# A nanobody against an HTH asnC-type domain-containing protein

The target, an HTH asnC-type domain-containing protein from Bacilli: MDMLDVKILNILQKNARVTVKQIAEECFISSPSVSTRLQNLEHQGIIKSYQTIVDYQKLNFSIKAYIQCAVNAKIKHDFYRYIEKIPNVVECDCITGDFSMLLKVFFQNTIALDEFINELQTFGDTKTHIVFSTSVGPRGVSFDTTE

The starting nanobody: QVQLVESGGGPVEAGGSLRLSCAASGRTDDLLYMAWFRQAPGKEREFLSVLNWITGGTSIADSVKGRFTMSRDPAKITVYLQMNGLKPEDTAVYYCAATDGFPLGGYRDPSGWKDWGQGTQVTVSS

Folding the sequences together gives this model.
């Protein structure tokens, strides 16, 4: 991966709907060269997917929360099967510390959140943090293009 | 789509017992929750119980706790509502519901459930 690939990644992380022509102009290379580089980055798995960032509050998902859950190892497979079916869970990470799982969730209201927390508590102890505000939202890591 | 068929309703004397059944068919591979609700004349649909299909765990509404028990037969993809100590106020149409995700607004809210049965009448005489 070279400096042009890094520059392309930085451009795409700011606006994934930018055209091949626009990337080519900014990078001072041909459009076919940009297309080839994009295909290689995707094939290598450096670009894993393209996803849309949505403002869920505008869709009546007014509650954003993080939930830690201390899931017992014996029931970890049942936990994963359950979480996979819950569209309100947008991220689930295995973490270090006293709580083995960290969930990022969106719910319409605190009643639905509470019912979900009660279901999670069948897997283990939970700790919930309702988000008041987000100062930095989802975004990419900026890569240094200077040599 | 999941198709749901309730059975086991009917007339019963106060203090008696009934067992309702709800068989699920169709696209059941993604089934997450099944629940029992009831609707008495002139009242809104009331949550009674829910079963988590992944864990087998159940929750029972406080109003019927100790008298009603929910269970399942995974092989038949069927849930049951065992109703003991029946009272005239338990007279209602009993509905089975199913969902492949966490219901929007929570599982106690009937408006969030995708699939419903036709209902079965339970009538408790004094």
């Amino acid at each position: 991966m070279d400096m042009l690939d890094v520059k392309i990644l930085n451009i795409l992380q700011k606006n994934a709907r930018v055209t091949v022509k626009q990337i080519a102009e900014e990078c001072f290379i041909s459009s076919p060269s940009v297309s080839t580089r994009l295909q290689n980055l995707e094939h290598q798995g450096i670009i894993k997917s393209y996803q849309t960032i949505v403002d869920y509050q505008k869709l009546n998902f007014s509650i954003k929360a993080y939930i830690q859950c201390a899931v017992n190892a014996k029931i970890k497979h049942d936990f994963y099967r359950y979480i996979e079916k819950i569209p309100n869970v947008v991220e689930c990470d295995c973490i270090t510390g006293d709580f083995s799982m960290l969930l990022k969730v969106f719910f319409q209201n605190t009643i639905a959140l509470d019912e979900f927390i009660n279901e999670l508590q069948t897997f283990g102890d939970t700790k919930t943090h309702i988000v008041f505000s987000t100062s930095v939202g989802p975004r990419g890591v900026s890569f240094d293009t200077t040599e | 789509q999941v198709q749901l068929v309730e059975s086991g309703g009917g007339p019963v004397e106060a203090g008696g017992s009934l067992r309702l059944s709800c068989a699920a068919s169709g696209r059941t591979d993604d089934l997450l929750y099944m629940a029992w609700f009831r609707q008495a004349p002139g009242k809104e649909r009331e949550f009674l119980s829910v079963l988590n299909w992944i864990t087998g765990g159940t929750s029972i509404a406080d109003s019927v706790k100790g008298r009603f028990t929910m269970s399942r037969d995974p092989a038949k993809i069927t849930v049951y509502l065992q109703m003991n100590g029946l009272k005239p106020e338990d007279t209602a149409v009993y509905y089975c519901a199913a969902t492949d995700g966490f219901p929007l607004g929570g599982y106690r809210d009937p408006s969030g459930w995708k699939d419903w049965g036709q209902g079965t009448q339970v009538t408790v005489s004094s």

The site was largely helical, comprising target residues Asp78 to Lys85 and Ile111 to Phe123, with neighbouring loops and a strand bearing Phe107. The binder's CDR1 and CDR2 lay around target Tyr82, Lys85 and Glu119, while CDR3 reached Ile86, Glu115 and Phe116. Numbering is sequential along each chain and follows no antibody scheme. All structures and outcomes here were predicted computationally, and none was measured.

## CDR3 and the surface around target Glu115

The first mutant was G105D+R108L. Binder Gly105 had grazed target Gln108, Asn109 and Ala112, and Arg108 had formed a salt bridge with target Glu115. The variant was predicted to bind worse and was dropped. It had no reliable pose, and either the added carboxylate or the missing salt bridge could have been responsible.

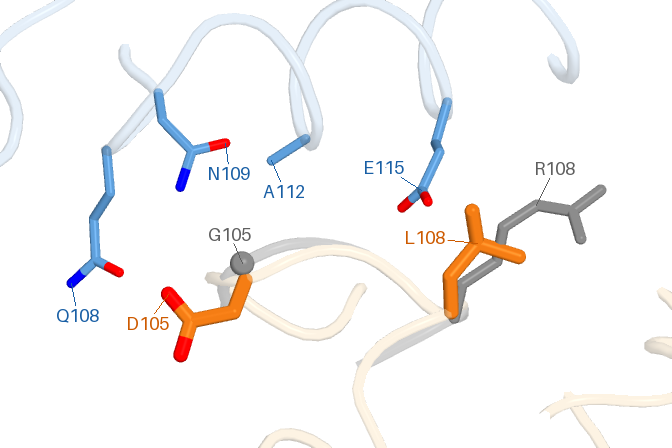
G105D+R108L beside target Gln108, Asn109, Ala112 and Glu115, with old side chains gray, new ones orange and target residues blue. The close-ups each come from a single predicted structure, whose polar contacts are dashed; the text counts only contacts that most of the models share.

F102Y added a hydroxyl to a binder ring that lay against target Ile86, Phe107, Ala112, Glu115 and Phe116. With the starting design as the baseline, predicted affinity stayed about level. The tyrosine kept Ile86, hydrogen-bonded to Glu115 and paired its backbone with that of target Lys85, so polar gains may have offset lost packing.

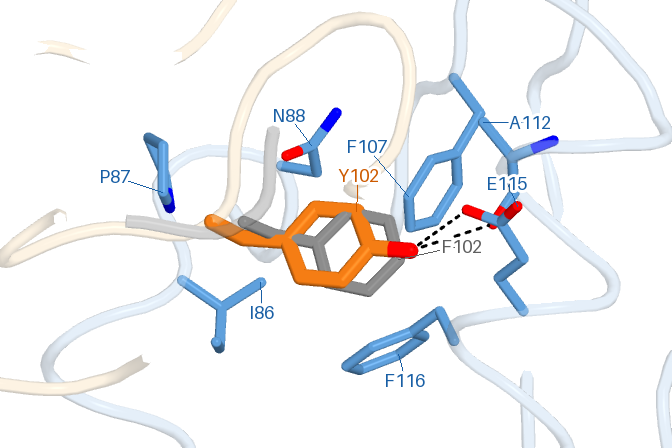
F102Y among target Ile86, Phe107, Glu115 and Phe116.

L104M replaced the binder leucine resting on target Phe61. The prediction was no real difference. Methionine rested on the same ring, suggesting that either hydrophobic side chain could serve.

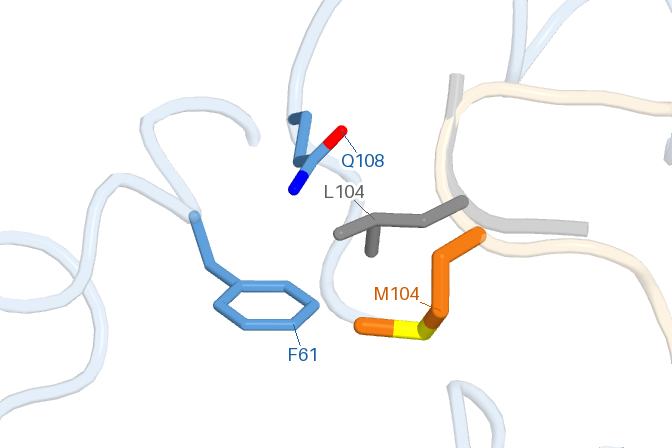
L104M beside target Phe61 and Gln108.

G106Y put a ring on a binder glycine that had only brushed target Ala112 and Glu115. Modelled binding after this replacement was weaker. No dependable pose emerged; perhaps there was too little room, or the loop needed glycine's flexibility.

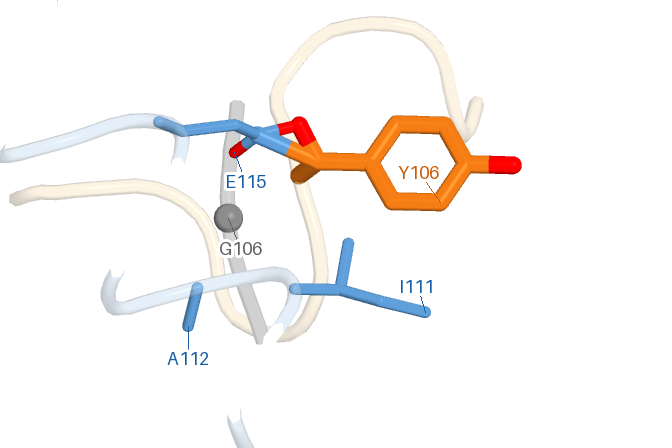
G106Y near target Ile111, Ala112 and Glu115.

G105F returned to the binder glycine skimming target Gln108, Asn109 and Ala112. With phenylalanine present, the binder's grip was expected to hold steady. The ring settled against Gln108, so bulk was apparently tolerated here without being useful.

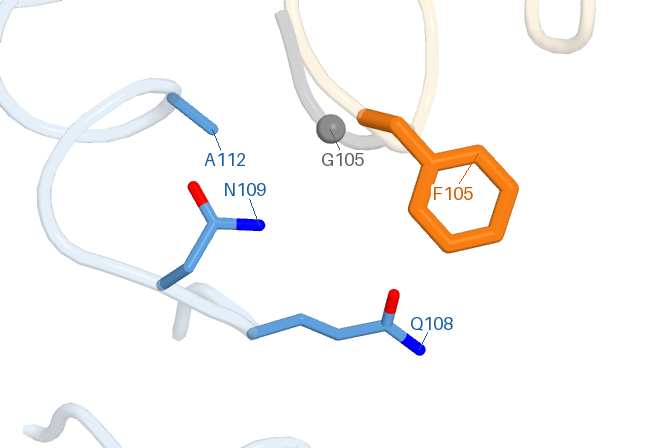
G105F beside target Gln108, Asn109 and Ala112.

## The loops around target Tyr82, Lys85 and Ile86

L32Y+S59Y changed CDR1 Leu32, which leaned on target Tyr82 and Lys85, and CDR2 Ser59, which had no lasting contact. With this pair, the predicted hold on the target loosened. The mutant could not be placed with confidence. Crowding at position 32 was plausible, but neither replacement was tested alone.

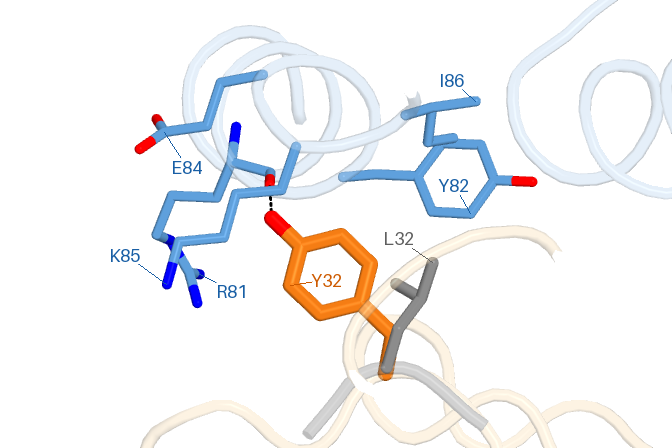
L32Y beside target Arg81, Tyr82, Lys85 and Ile86.

W53L+F102W removed a CDR2 tryptophan with no consistent target partner and enlarged the CDR3 ring lying among target Ile86, Phe107 and Phe116. The variant showed no clear predicted gain or loss. Binder Leu53 remained unengaged, while Trp102 met target Ile86, Glu115, Phe116 and Glu119. The patch seemed able to accept a larger aromatic group.

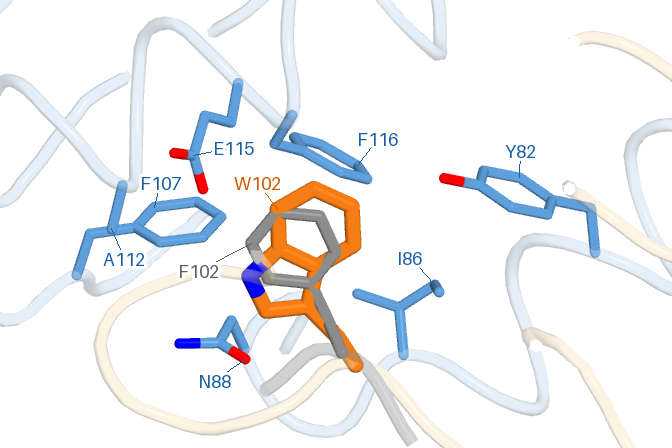
F102W among target Ile86, Phe107, Glu115 and Phe116.

L32M+F102I put methionine in place of the binder leucine on target Tyr82 and Lys85, and isoleucine in place of that same CDR3 ring. Against the best design so far, still the starting one, it lowered predicted affinity sharply. There was no trustworthy pose. A short, branched side chain may have failed to cover the hydrophobic patch, though methionine could also have contributed.

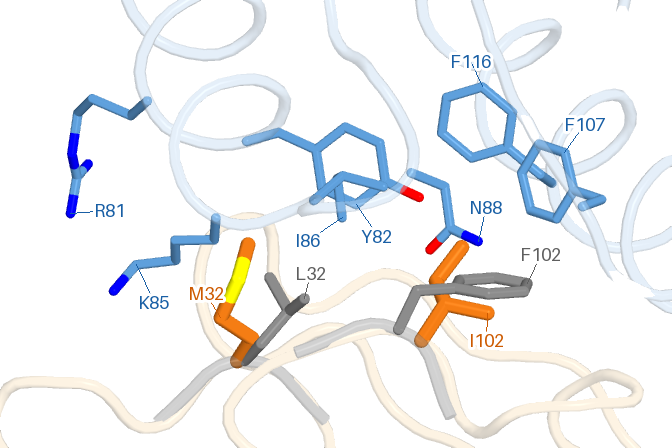
L32M+F102I laid onto the earlier design's pose, with target Tyr82, Lys85, Ile86, Phe107 and Phe116.

D100K reversed the charge of a CDR3 residue in glancing contact with target Lys85. The computed call was better, and the replacement was carried forward. The new lysine still only grazed Lys85, and binder Asp30 lost its salt bridge to that residue, so the contacts did not explain the gain.

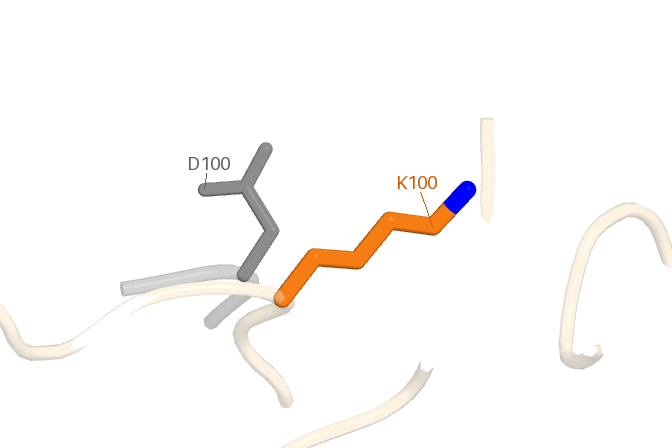
D100K, with no target residue close enough to draw.

L32I+F102I placed isoleucine at two binder positions. Leu32 had touched target Tyr82 and Lys85; Phe102 had covered target Ile86, Phe107 and Phe116, now with a backbone hydrogen bond to Lys85. Predicted binding was far weaker than for the D100K design. The pose was unresolved, and suspicion fell on F102I, shared with the earlier heavy loss.

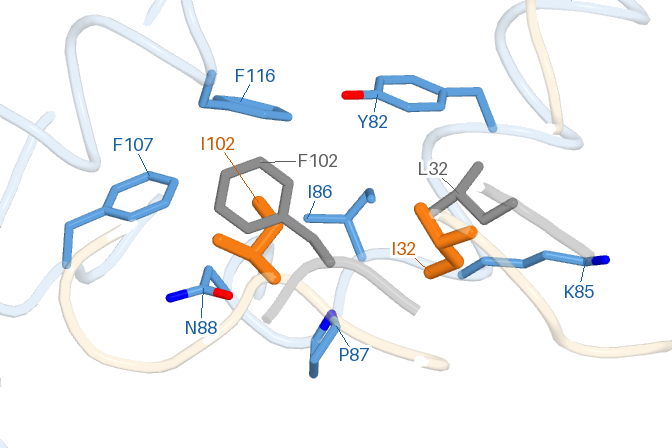
L32I+F102I with target Tyr82, Lys85, Ile86, Phe107 and Phe116.

## Contacts along target Glu119 and Lys85

N52W replaced the CDR2 asparagine that hydrogen-bonded to target Glu119. With tryptophan there, the hold was expected to loosen greatly. No convincing pose was found. The bulky indole probably could not reproduce the small amide's approach to the carboxylate.

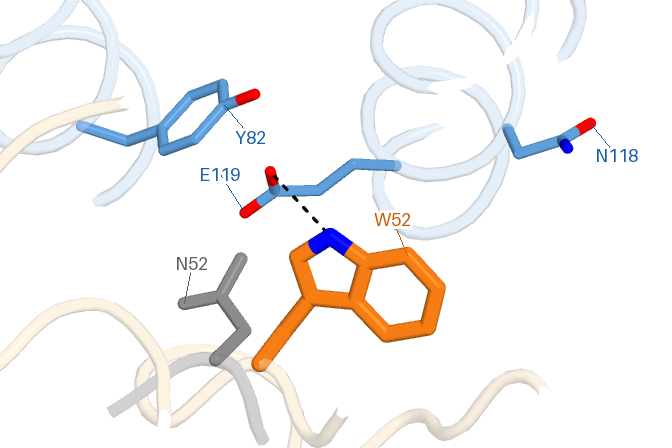
N52W near target Tyr82, Asn118 and Glu119.

G101R+Y107F altered two CDR3 residues. Gly101 had scarcely reached target Lys85, while Tyr107 lay along target Glu115 and Glu119, its backbone hydrogen-bonded to Glu115. With this pair, the modelled hold tightened greatly, and both joined D100K in the best design so far.

Binder Arg101 now lay against target Lys85 and Pro87, and binder Phe107 kept the tyrosine's contacts, although binder Ile54 lost its packing with target Asp78, Arg81 and Tyr82. The surface added by arginine's long side chain was a plausible cause, but the credit could not be divided between the replacements.

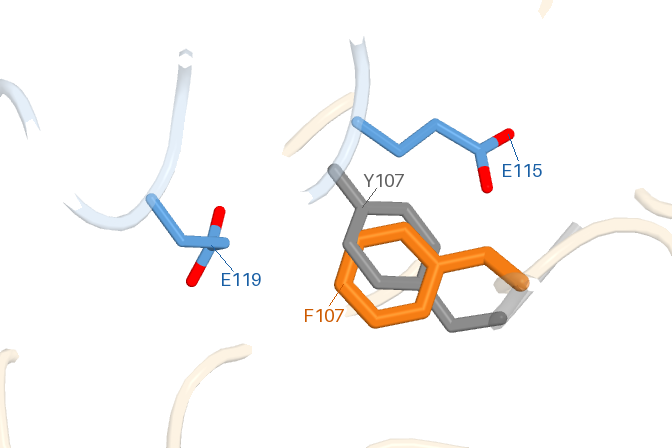
Y107F beside target Glu115 and Glu119.

K100D restored the original aspartate where the binder's lysine brushed target Lys85. The variant was predicted to bind about equally well, so Lys100 stayed. Aspartate made the same marginal contact, and the charge here seemed to matter little in this background.

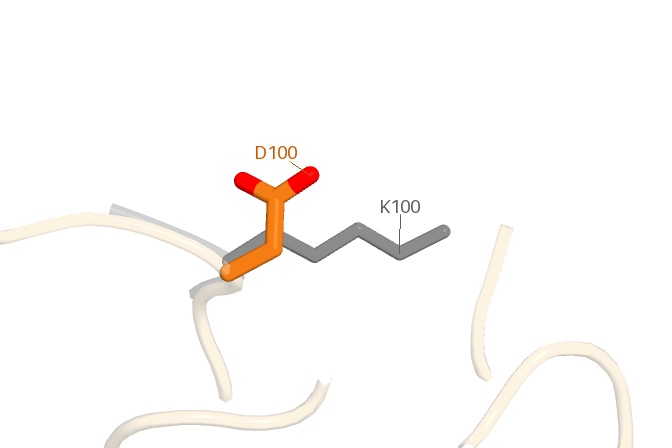
K100D, with no target residue within drawing range.

L32A shortened the binder side chain resting on target Tyr82 and Lys85. Relative to the best design so far, it lowered predicted affinity. Alanine retained only a faint touch on Lys85, and binder Tyr33 lost its hydrogen bond to target Glu119, though binder Ile54 gained contact with Lys85. Leucine probably both supplied packing and helped position its neighbour.

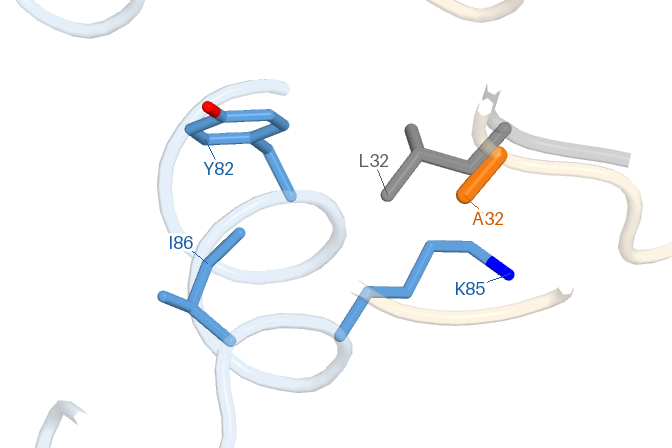
L32A beside target Tyr82, Lys85 and Ile86.

## Along the CDR3 loop

P110L replaced a binder proline with no persistent target contact. The prediction came out better, and the replacement was kept. Leucine made no steady contact either, but binder Ile54 gained packing against target Tyr82 and Lys85, and binder Thr55 against target Phe123, while binder Phe102 lost its contact with target Glu115. Any benefit was presumably indirect, perhaps through a change in how the loops were seated.

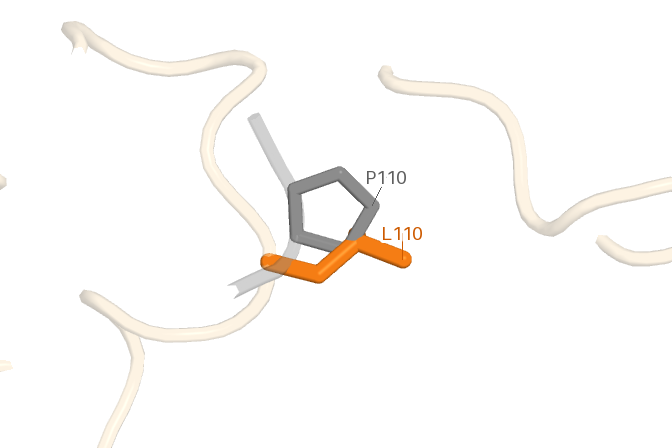
P110L, with no target residue near enough to show.

F102I, now alone, removed the binder ring from target Ile86, Phe107 and Phe116, at the position whose backbone bonded to target Lys85. Computed binding afterwards was far weaker. Again no reliable pose emerged, and this replacement could by itself account for the losses in both earlier pairs containing it. Since tyrosine and tryptophan had been tolerated, the patch appeared to need a broad aromatic face as well as hydrophobicity.

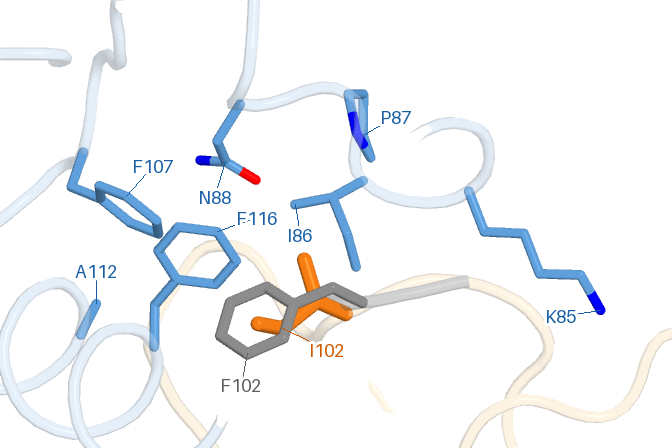
F102I among target Lys85, Ile86, Phe107 and Phe116.

P103S changed a binder proline that only skimmed target Asn88. With serine present, the grip was expected to loosen markedly. Serine skimmed Asn88 too, so the contacts offered no explanation. Proline's rigidity may have held binder Phe102 and Leu104 in position on either side.

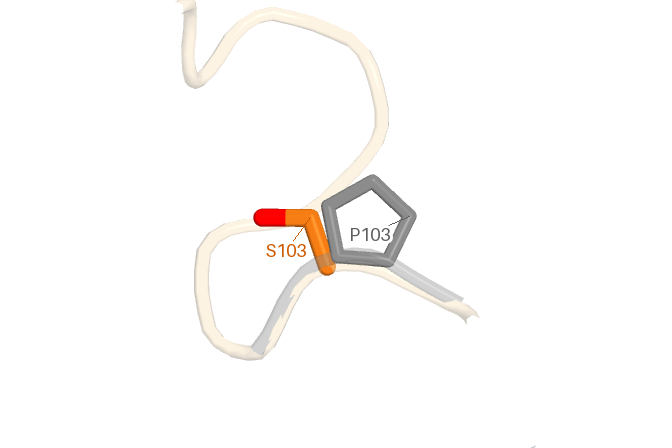
P103S, with no target residue close enough to appear.

R108L by itself removed the binder's arginine from its salt bridge with target Glu115. With leucine, the predicted hold was essentially unchanged, and arginine stayed. Leucine only brushed target Ile111 and Glu115, so the bridge looked dispensable. That pointed to G105D as the trouble in the first mutant, although the background had since changed.

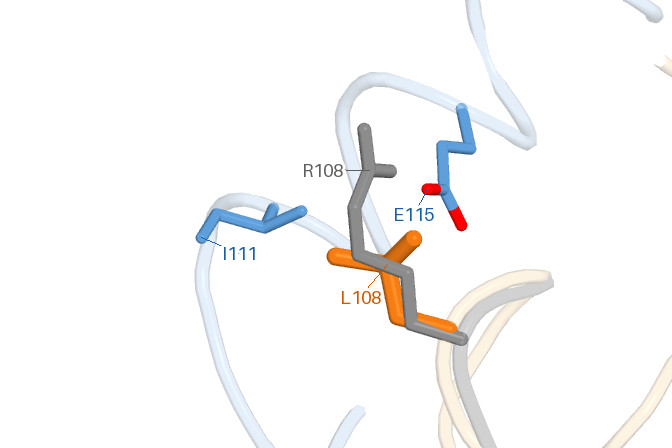
R108L beside target Ile111 and Glu115.

## The whole interface

The best design overall carried D100K+G101R+Y107F+P110L, all in CDR3. It was predicted to bind far better than the starting nanobody, with a confidently modelled interface.

Its sequence: QVQLVESGGGPVEAGGSLRLSCAASGRTDDLLYMAWFRQAPGKEREFLSVLNWITGGTSIADSVKGRFTMSRDPAKITVYLQMNGLKPEDTAVYYCAATKRFPLGGFRDLSGWKDWGQGTQVTVSS

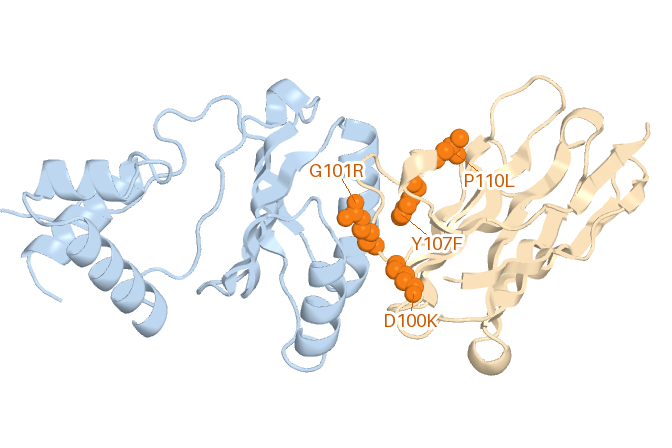
The final complex, with the target pale blue, the binder pale orange and the side chains that differ from the start as orange spheres.

The predictions favored an aromatic residue at binder position 102, covering target Ile86, Phe107 and Phe116, followed by proline at 103 and leucine or methionine at 104 against target Phe61. They favored binder Arg101 and Phe107 as a pair, the first on target Lys85 and Pro87 and the second along target Glu115 and Glu119. Leucine was preferred to proline at binder position 110 despite making no steady contact. In the other loops, they supported keeping Leu32 against target Tyr82 and Lys85, and a small hydrogen-bond donor, Asn52, at target Glu119, which binder Tyr33 also engaged.

Charge at binder positions 100 and 108 mattered little in the later designs. The replacements to avoid, by these predictions, were above all isoleucine at 102, serine at 103 and tryptophan at 52, then alanine at 32, tyrosine in place of Gly106 and, less certainly, aspartate at 105.